# Designing a minibinder for a Bacteroidota Hsp90 activator-like domain

A tryptophan on a β-strand is the landmark of this site, amid small and oily helix residues and a scattering of charged ones. It belongs to the target, an Activator of Hsp90 ATPase homologue 1/2-like C-terminal domain-containing protein from Bacteroidota, of which the sequence here may be one domain. All structures and effects on binding below are a model's predictions, and none has been measured.

Target sequence: MIHRIVEKSIMIHVKPEIVWQVFTNARLTRQMGGEYVTDWKTGSAFGWKGLDGRMYTNGKILDLVPGKMIRHDLLNDCNSKEQTAVITYHFHEKQGSTLLQAREEIMYAVTEKQYREVSQGWNAALEAVKQIAEANNIP

Starting binder, 71 residues: RNRADLKVKVELLSEEDGGYKDLLVKINGKKYVVEINVEDLNDASVYDYDTEEEVDDDDAKFFAKVHKSFR

The two are predicted to dock like this:
Amino acid sequence: MIHRIVEKSIMIHVKPEIVWQVFTNARLTRQMGGEYVTDWKTGSAFGWKGLDGRMYTNGKILDLVPGKMIRHDLLNDCNSKEQTAVITYHFHEKQGSTLLQAREEIMYAVTEKQYREVSQGWNAALEAVKQIAEANNIP
Amino acid sequence: RNRADLKVKVELLSEEDGGYKDLLVKINGKKYVVEINVEDLNDASVYDYDTEEEVDDDDAKFFAKVHKSFR
Repeated sequence: MIHRIVEKSIMIHVKPEIVWQVFTNARLTRQMGGEYVTDWKTGSAFGWKGLDGRMYTNGKILDLVPGKMIRHDLLNDCNSKEQTAVITYHFHEKQGSTLLQAREEIMYAVTEKQYREVSQGWNAALEAVKQIAEANNIP
Repeated sequence: RNRADLKVKVELLSEEDGGYKDLLVKINGKKYVVEINVEDLNDASVYDYDTEEEVDDDDAKFFAKVHKSFR
């Protein structure tokens, strides 16, 4: 059951193919502090590995439309099947730019402080994606 | 210096109820302490871990800011 929702968007002044690479290309994700460990197929494992080599998250790809949409969950602990969040990214093309929309559906009760911290984390994440995508634009 | 080539580790050192936290950020062996406002991640101060003097390091701020943001 969804307890809270965080939804943020950011305009990125490069085409969606470049923004997509910020998620899928380890050379770019490492600039954000890690990389996704996945084979990029629906149903496959999906997790963030930091630059220290530690797996920080565990989840699965729930739905995937290459270049347009990523939907995955987060699972609590390696032995648990409890879904703690569902995260959806949409990559909307806007005449050579991308409107990147991120949505997190939080499946447990959170305090207002915890909610604000999640919200600020999304602001930081989207700004980082924007910076990396725009610095690595291939005209 | 290219961020993609950095060896980075970020560790939470402390968190106050007032909304600030201290993060240990290690970059290529160099240790920093970043004090950051969890309600405004642009409000951050960076200190050299060994000397405790405030320094200006954009990479340490960046990795503190995005710590646990990608999931």

The tryptophan is the target's W48. The site also takes in a helical stretch with R30, Q31 and M32, loops carrying G33, L51, D52, Y56 and T57, strand residues including L74 and E104, and a helix running from K113 to V129. Substitutions are always in the binder, and each mutant is compared with the parent sequence, the best design up to that point.

## 1. V8L

The V8L mutant ranks far lower than the starting design and is dropped. On the binder's first strand, V8 rests against the target's L51. With leucine, the model cannot place the binder reliably, so there are no new contacts to read. Both residues are hydrophobic, but valine is shorter and better suited to a strand, so shape may be what matters here.

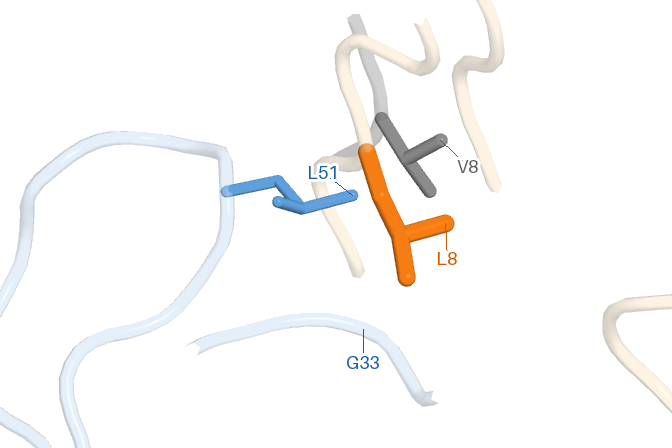
V8L overlaid on the parent's pose near target G33 and L51, with the old side chain gray, the new one orange and target residues blue. In every panel, a dashed line is a polar contact in that particular model; a bond that most other predictions lack is treated as absent in the text.

## 2. N2L

N2L is predicted to destabilize the complex greatly. N2, in the binder's opening loop, only grazes the target's Q31, and the leucine mutant has no trustworthy binding position. An oily side chain may suit this polar neighbor poorly, but so faint a contact does not explain so large a loss.

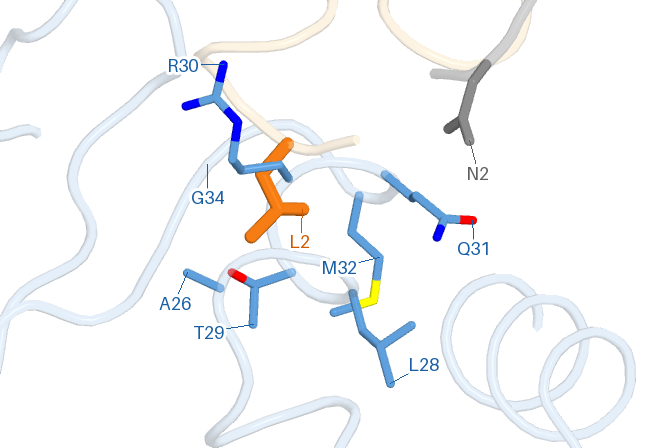
N2L overlaid on the parent's pose, with target residues including R30, Q31 and M32.

## 3. E15A and S69T

With E15A and S69T, the binder is predicted to bind more weakly. Alanine on the first strand gives up E15's salt bridge to the target's K113, though it also removes a negative charge near E117. In the binder's tail, S69 hydrogen-bonds to the backbone of target G121 and lies against G121 and A125. Threonine keeps only the G121 packing, and the adjacent F70 loses the target's A128. The extra methyl may crowd the helix surface, but either substitution could be responsible.

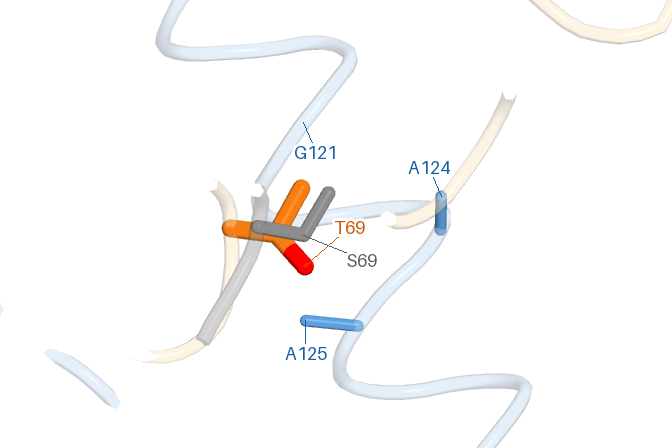
S69T beside target G121, A124 and A125.

## 4. L41F

The L41F mutant ranks far higher and becomes the parent sequence. Leucine in this binder loop reaches only the target's Q120. Phenylalanine spreads over E117, Q120 and G121, and its backbone hydrogen-bonds to Q120. Glycine has no side chain, so G121 leaves an open patch of helix that a flat ring is probably well shaped to cover.

Elsewhere, the binder's K21 gains a salt bridge to E117 and its E39 a backbone hydrogen bond to Q120, while K9 leaves the target's D52. The benefit may therefore extend beyond the ring itself.

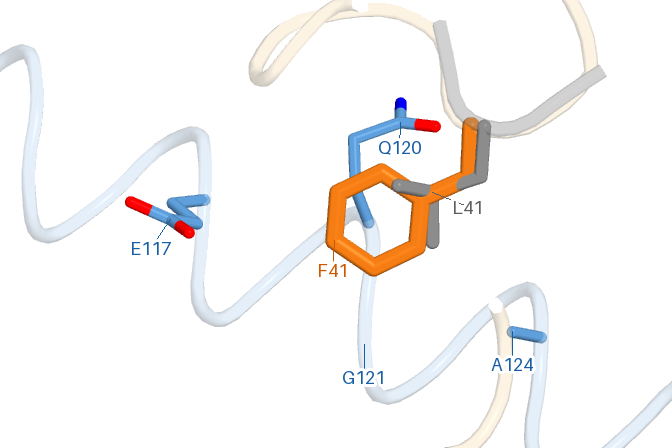
L41F with target E117, Q120, G121 and A124.

## 5. N2E and F63H

Pairing N2E with F63H is predicted to destabilize the complex, so neither is kept. Glutamate at position 2 loses the faint touch with target Q31. F63, on the binder's helix, covers the target's G33 and L51, whereas the smaller, more polar histidine only brushes Q31 and G33. The binder's A4 also loses its hold on R30. New contacts from E39 to target K113 and from K68 to Y56 do not make up the difference. Uncovering L51 is a plausible cause, though it is not tested alone.

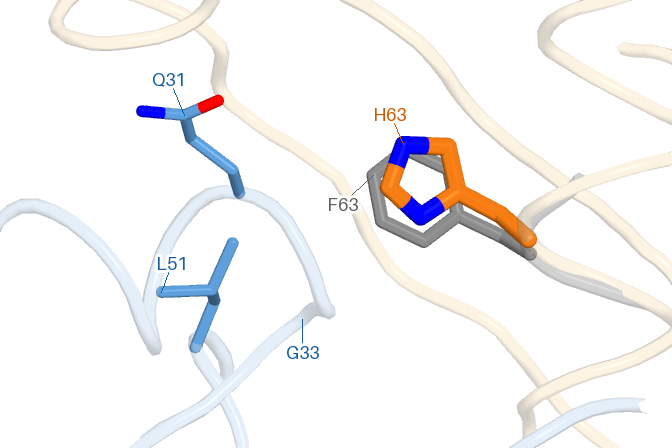
F63H near target Q31, G33 and L51.

## 6. F62V

Much weaker binding is predicted for F62V. From the binder's helix, F62 spans the target's M32 and A128, linking two helical parts of the site. Valine only skims Q31, and the binder moves, pulling A4 from target R30, S69 from G121 and F70 from A128. Valine is probably too short to bridge this nonpolar patch, and it is also less comfortable in a helix.

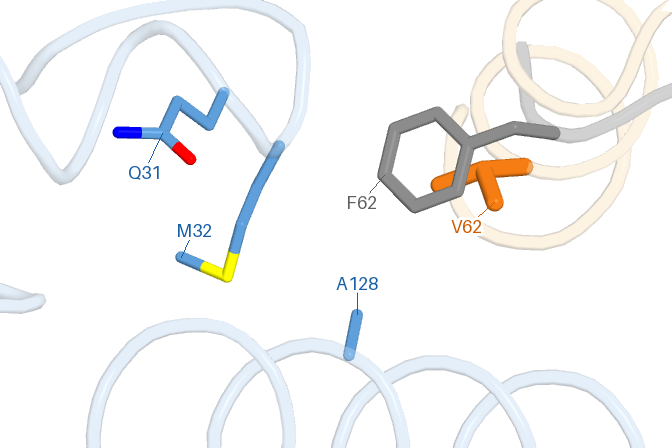
F62V with target Q31, M32 and A128.

## 7. F70Q

F70Q ranks far below the parent sequence. F70 sits in the binder's tail and nestles among the target's M32, W48, A125, A128 and V129. Glutamine leaves this hydrophobic pocket and makes only glancing contact with A124. As the binder slips, F41 loses target E117 and its hydrogen bond to Q120, and F63 loses L51. A polar amide offers little to such a pocket, and the distant losses suggest that the ring anchors the whole binder.

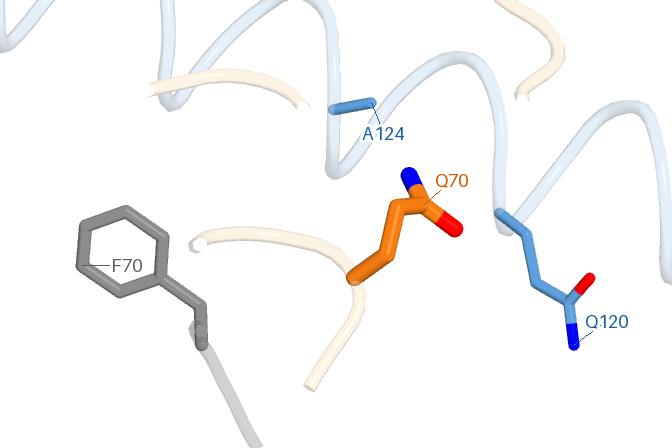
F70Q near target Q120 and A124, with the parent binder overlaid on the new pose.

## 8. R71T

R71T is predicted to bind more weakly. The binder's terminal arginine lies along the target's T57 and L74 and forms a salt bridge with E104. Threonine, short and uncharged, does neither and settles against Y56. The neighboring F70 picks up target Y36 but loses A128 and V129, so the arginine may also help seat that ring.

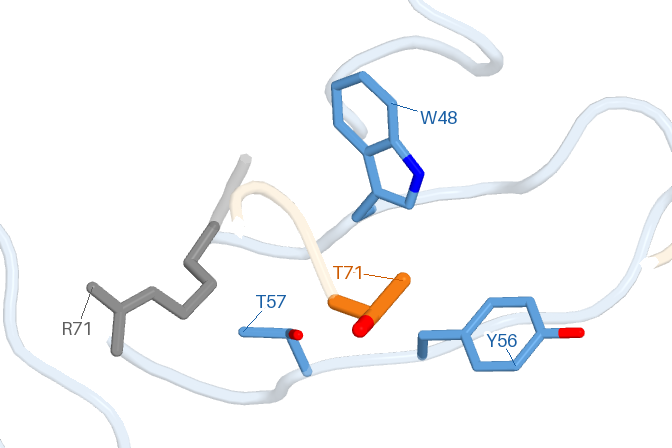
R71T with target W48, Y56 and T57, the parent binder overlaid on the new pose.

## 9. R71V

Substituting valine, R71V, is predicted to destabilize the complex severely. Valine finds no lasting partner in place of target T57, L74 and E104. The binder shifts, with S69 coming off G121 and F70 off A128. Valine is close to threonine in size but lacks its hydroxyl, and hydrophobicity alone seems no replacement for arginine's reach and charge.

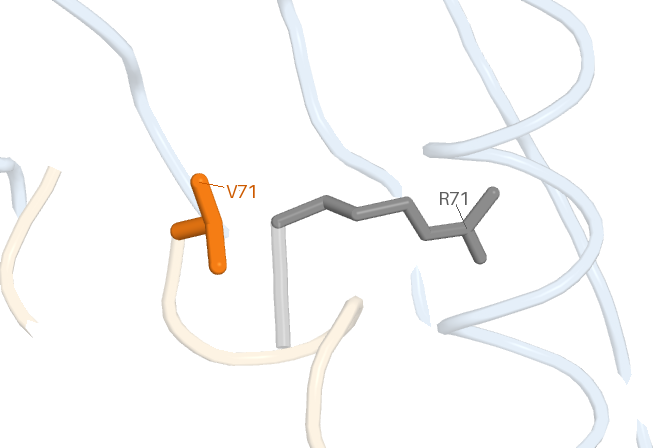
R71V with the parent binder overlaid on the new pose and no target residue close enough to draw.

## 10. R71G

The R71G mutant ranks far lower, and arginine stays. Glycine merely grazes the target's W48, Y56 and T57, and the salt bridge is gone. The binder's S69 loses its packing against G121, and F70 loses A128 and V129. All three replacements loosen F70, which suggests that a long, positive side chain at 71 holds the tail in register.

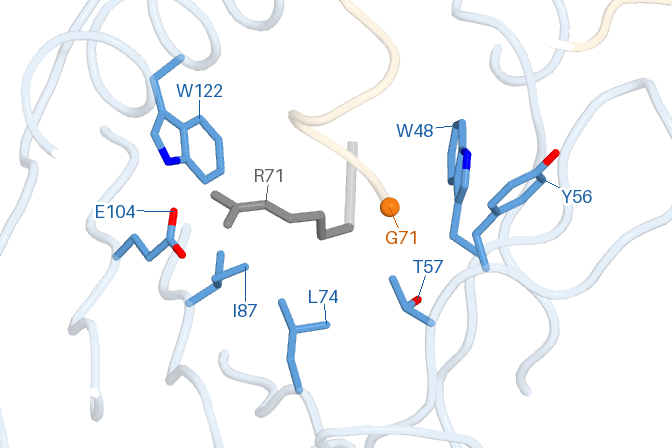
R71G among target residues including W48, Y56, T57, L74 and E104.

## 11. A4G and V38K

Together, A4G and V38K are predicted to stabilize the complex, and both join L41F in the parent sequence. In the opening loop, glycine keeps the backbone hydrogen bond to target R30 while giving up alanine's packing against R30 and Q31. In another loop, lysine lies against E117 as valine did. Its charge should suit that acidic neighbor, although no salt bridge appears. The binder's H67 and K68 gain contact with the target's Y56, and E39 loses its hydrogen bond to Q120. Neither substitution can take the credit alone.

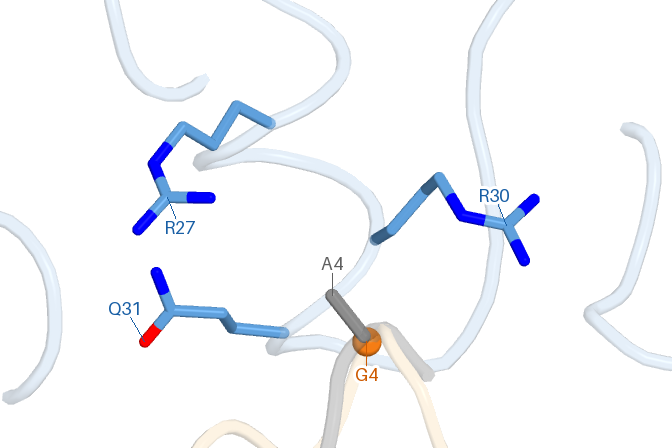
A4G beside target R27, R30 and Q31.

## 12. D57S

D57S is predicted to bind far more weakly and is discarded. Neither aspartate nor serine in this binder loop makes a persistent contact with the target, yet the mutant docks differently. The contacts do not explain this. The aspartate may help shape the approach to the binder's own helix.

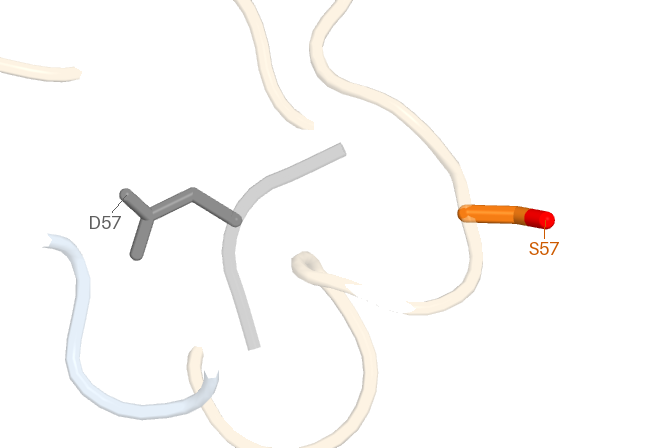
D57S with the parent binder overlaid on the new pose and no target residue near enough to show.

## 13. K26E and V66M

The mutant carrying K26E and V66M ranks lower. Position 26, on the second strand, stays clear of the target with either charge. On the binder's helix, methionine presses against target M32, A124 and A128, which valine only brushes. The tail also gains contacts, F70 with target F23 and Y36, and R71 through a backbone hydrogen bond to Y89. However, S69 loses its hydrogen bond to G121, F41 leaves E117 and R3 leaves Q31. The larger side chain may displace useful contacts, or the charge reversal may unsettle the binder.

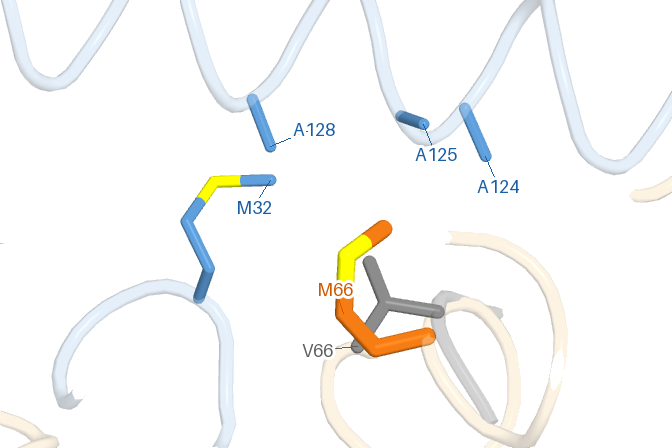
V66M with target M32, A124, A125 and A128.

## 14. N28D and S69A

A large loss of stability is predicted for the complex with N28D and S69A. The binder's N28 is a loop residue with no regular target partner, while S69 hydrogen-bonds to the backbone of target G121. The mutant cannot be placed with any certainty. Alanine lacks the hydroxyl for that bond, which the threonine mutant also loses, but both mutants carry a second substitution, so the case for serine is only suggestive.

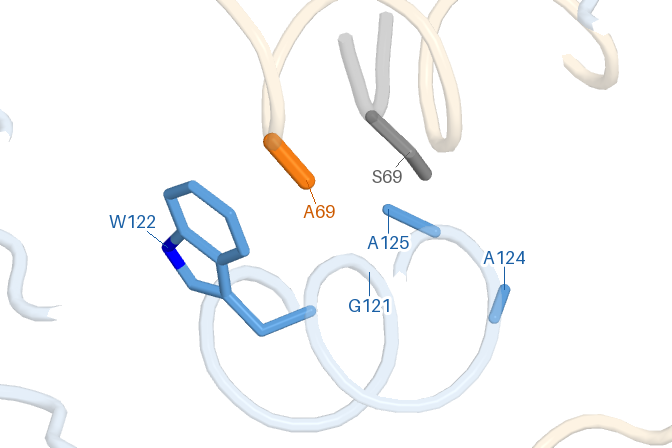
S69A near target G121, W122, A124 and A125.

## 15. E15D and D17E

E15D with D17E ranks about level with the parent sequence, which is retained. The shorter aspartate on the first strand no longer puts a negative charge close to target E117. In the following loop, E17 makes a backbone hydrogen bond to K113, which D17 only grazes. The binder's E39 regains its bond to Q120, and V66 settles against A124. These changes look favorable but bring no net gain, so this edge of the interface may have little influence.

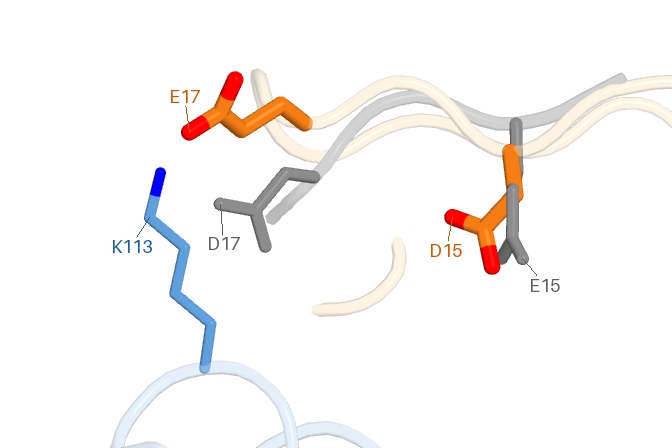
D17E and E15D with target K113.

## 16. F41L and F70P

Combining F41L and F70P is predicted to weaken binding sharply. Back at leucine, position 41 touches only target Q120 and loses its hydrogen bond. Proline at 70 still meets M32 and W48 but misses A125, A128 and V129. The binder's G4 and V8 also lose their backbone hydrogen bonds to target R30 and D52. Both substitutions probably contribute, since leucine at 41 already ranks far below phenylalanine and proline occupies only part of the pocket.

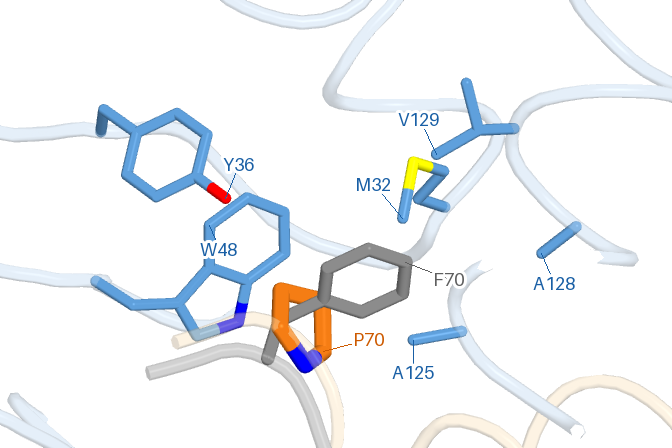
F70P among target M32, Y36, W48, A125, A128 and V129.

## 17. V10W and K38Y

The V10W and K38Y mutant falls far down the ranking. On the first strand, V10 lightly touches the target's Y56, and tryptophan skims G33, D52, R54 and Y56 without settling against any. Tyrosine at 38 still lies against E117 but brings no positive charge. Unseated bulk or the lost charge could be the cause, though the contacts hardly account for the size of the drop.

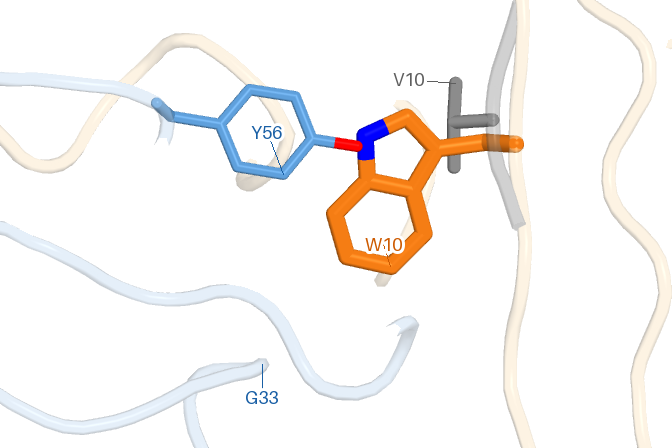
V10W near target G33 and Y56.

## 18. F41Y and F62I

F41Y and F62I together are predicted to destabilize the complex greatly, and both are rejected. In the parent sequence, F41 covers target E117, Q120 and G121, and F62 spans M32 and A128. The mutant has no dependable placement. Isoleucine, like valine at 62, is β-branched and lacks the ring, which may be enough to explain the result. The effect of tyrosine's added hydroxyl cannot be separated out.

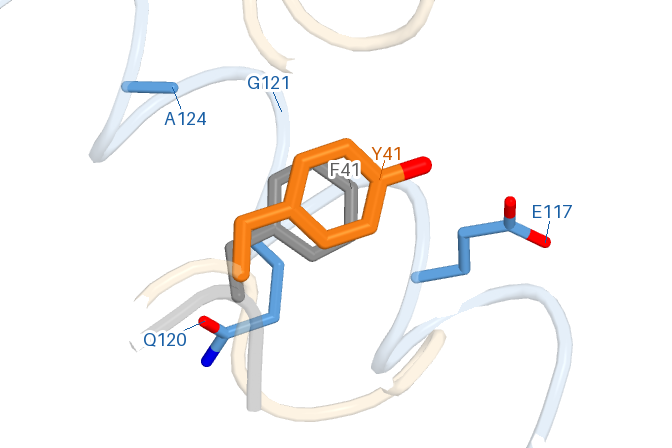
F41Y overlaid on the parent's pose, with target E117, Q120, G121 and A124.

## The final design

The best design is mutant 11, carrying A4G, V38K and L41F. It ranks far higher than the start, and its interface is predicted with confidence.

Final sequence: RNRGDLKVKVELLSEEDGGYKDLLVKINGKKYVVEINKEDFNDASVYDYDTEEEVDDDDAKFFAKVHKSFR

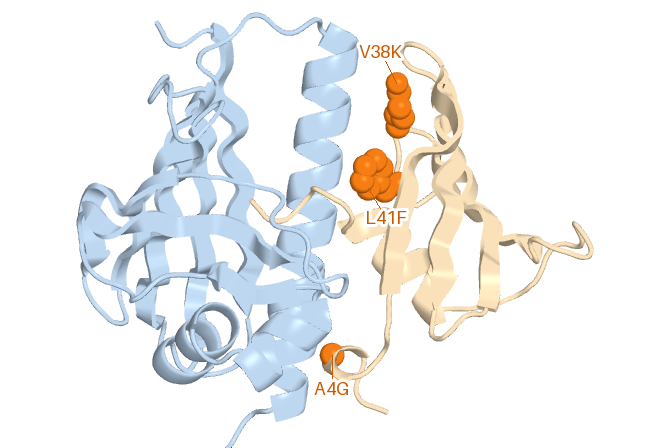
The final complex, with the target pale blue, the binder pale orange and side chains that differ from the start shown as orange spheres.

## What this target wants

The predictions favor phenylalanine at three binder positions: F70 in the hydrophobic pocket at the target's W48, F62 across M32 and A128, and F41 over the helix at G121. They also favor the long, positive R71, which reaches past T57 and L74 to E104, and the compact V8 against L51.

With less certainty, because the evidence comes from paired substitutions, they favor F63 over target G33 and L51, a serine at 69 bonded to the G121 backbone, and G4 together with K38, which sit by target R30 and E117 respectively.

The changes to avoid are smaller or polar replacements for the anchoring rings, short uncharged residues at 71, and leucine at 2 or 8. Added bulk at 10 or 66 is suspect, and extra contacts do not by themselves mean a higher rank. Even a residue away from the target, such as the binder's D57, can be important to the predicted complex.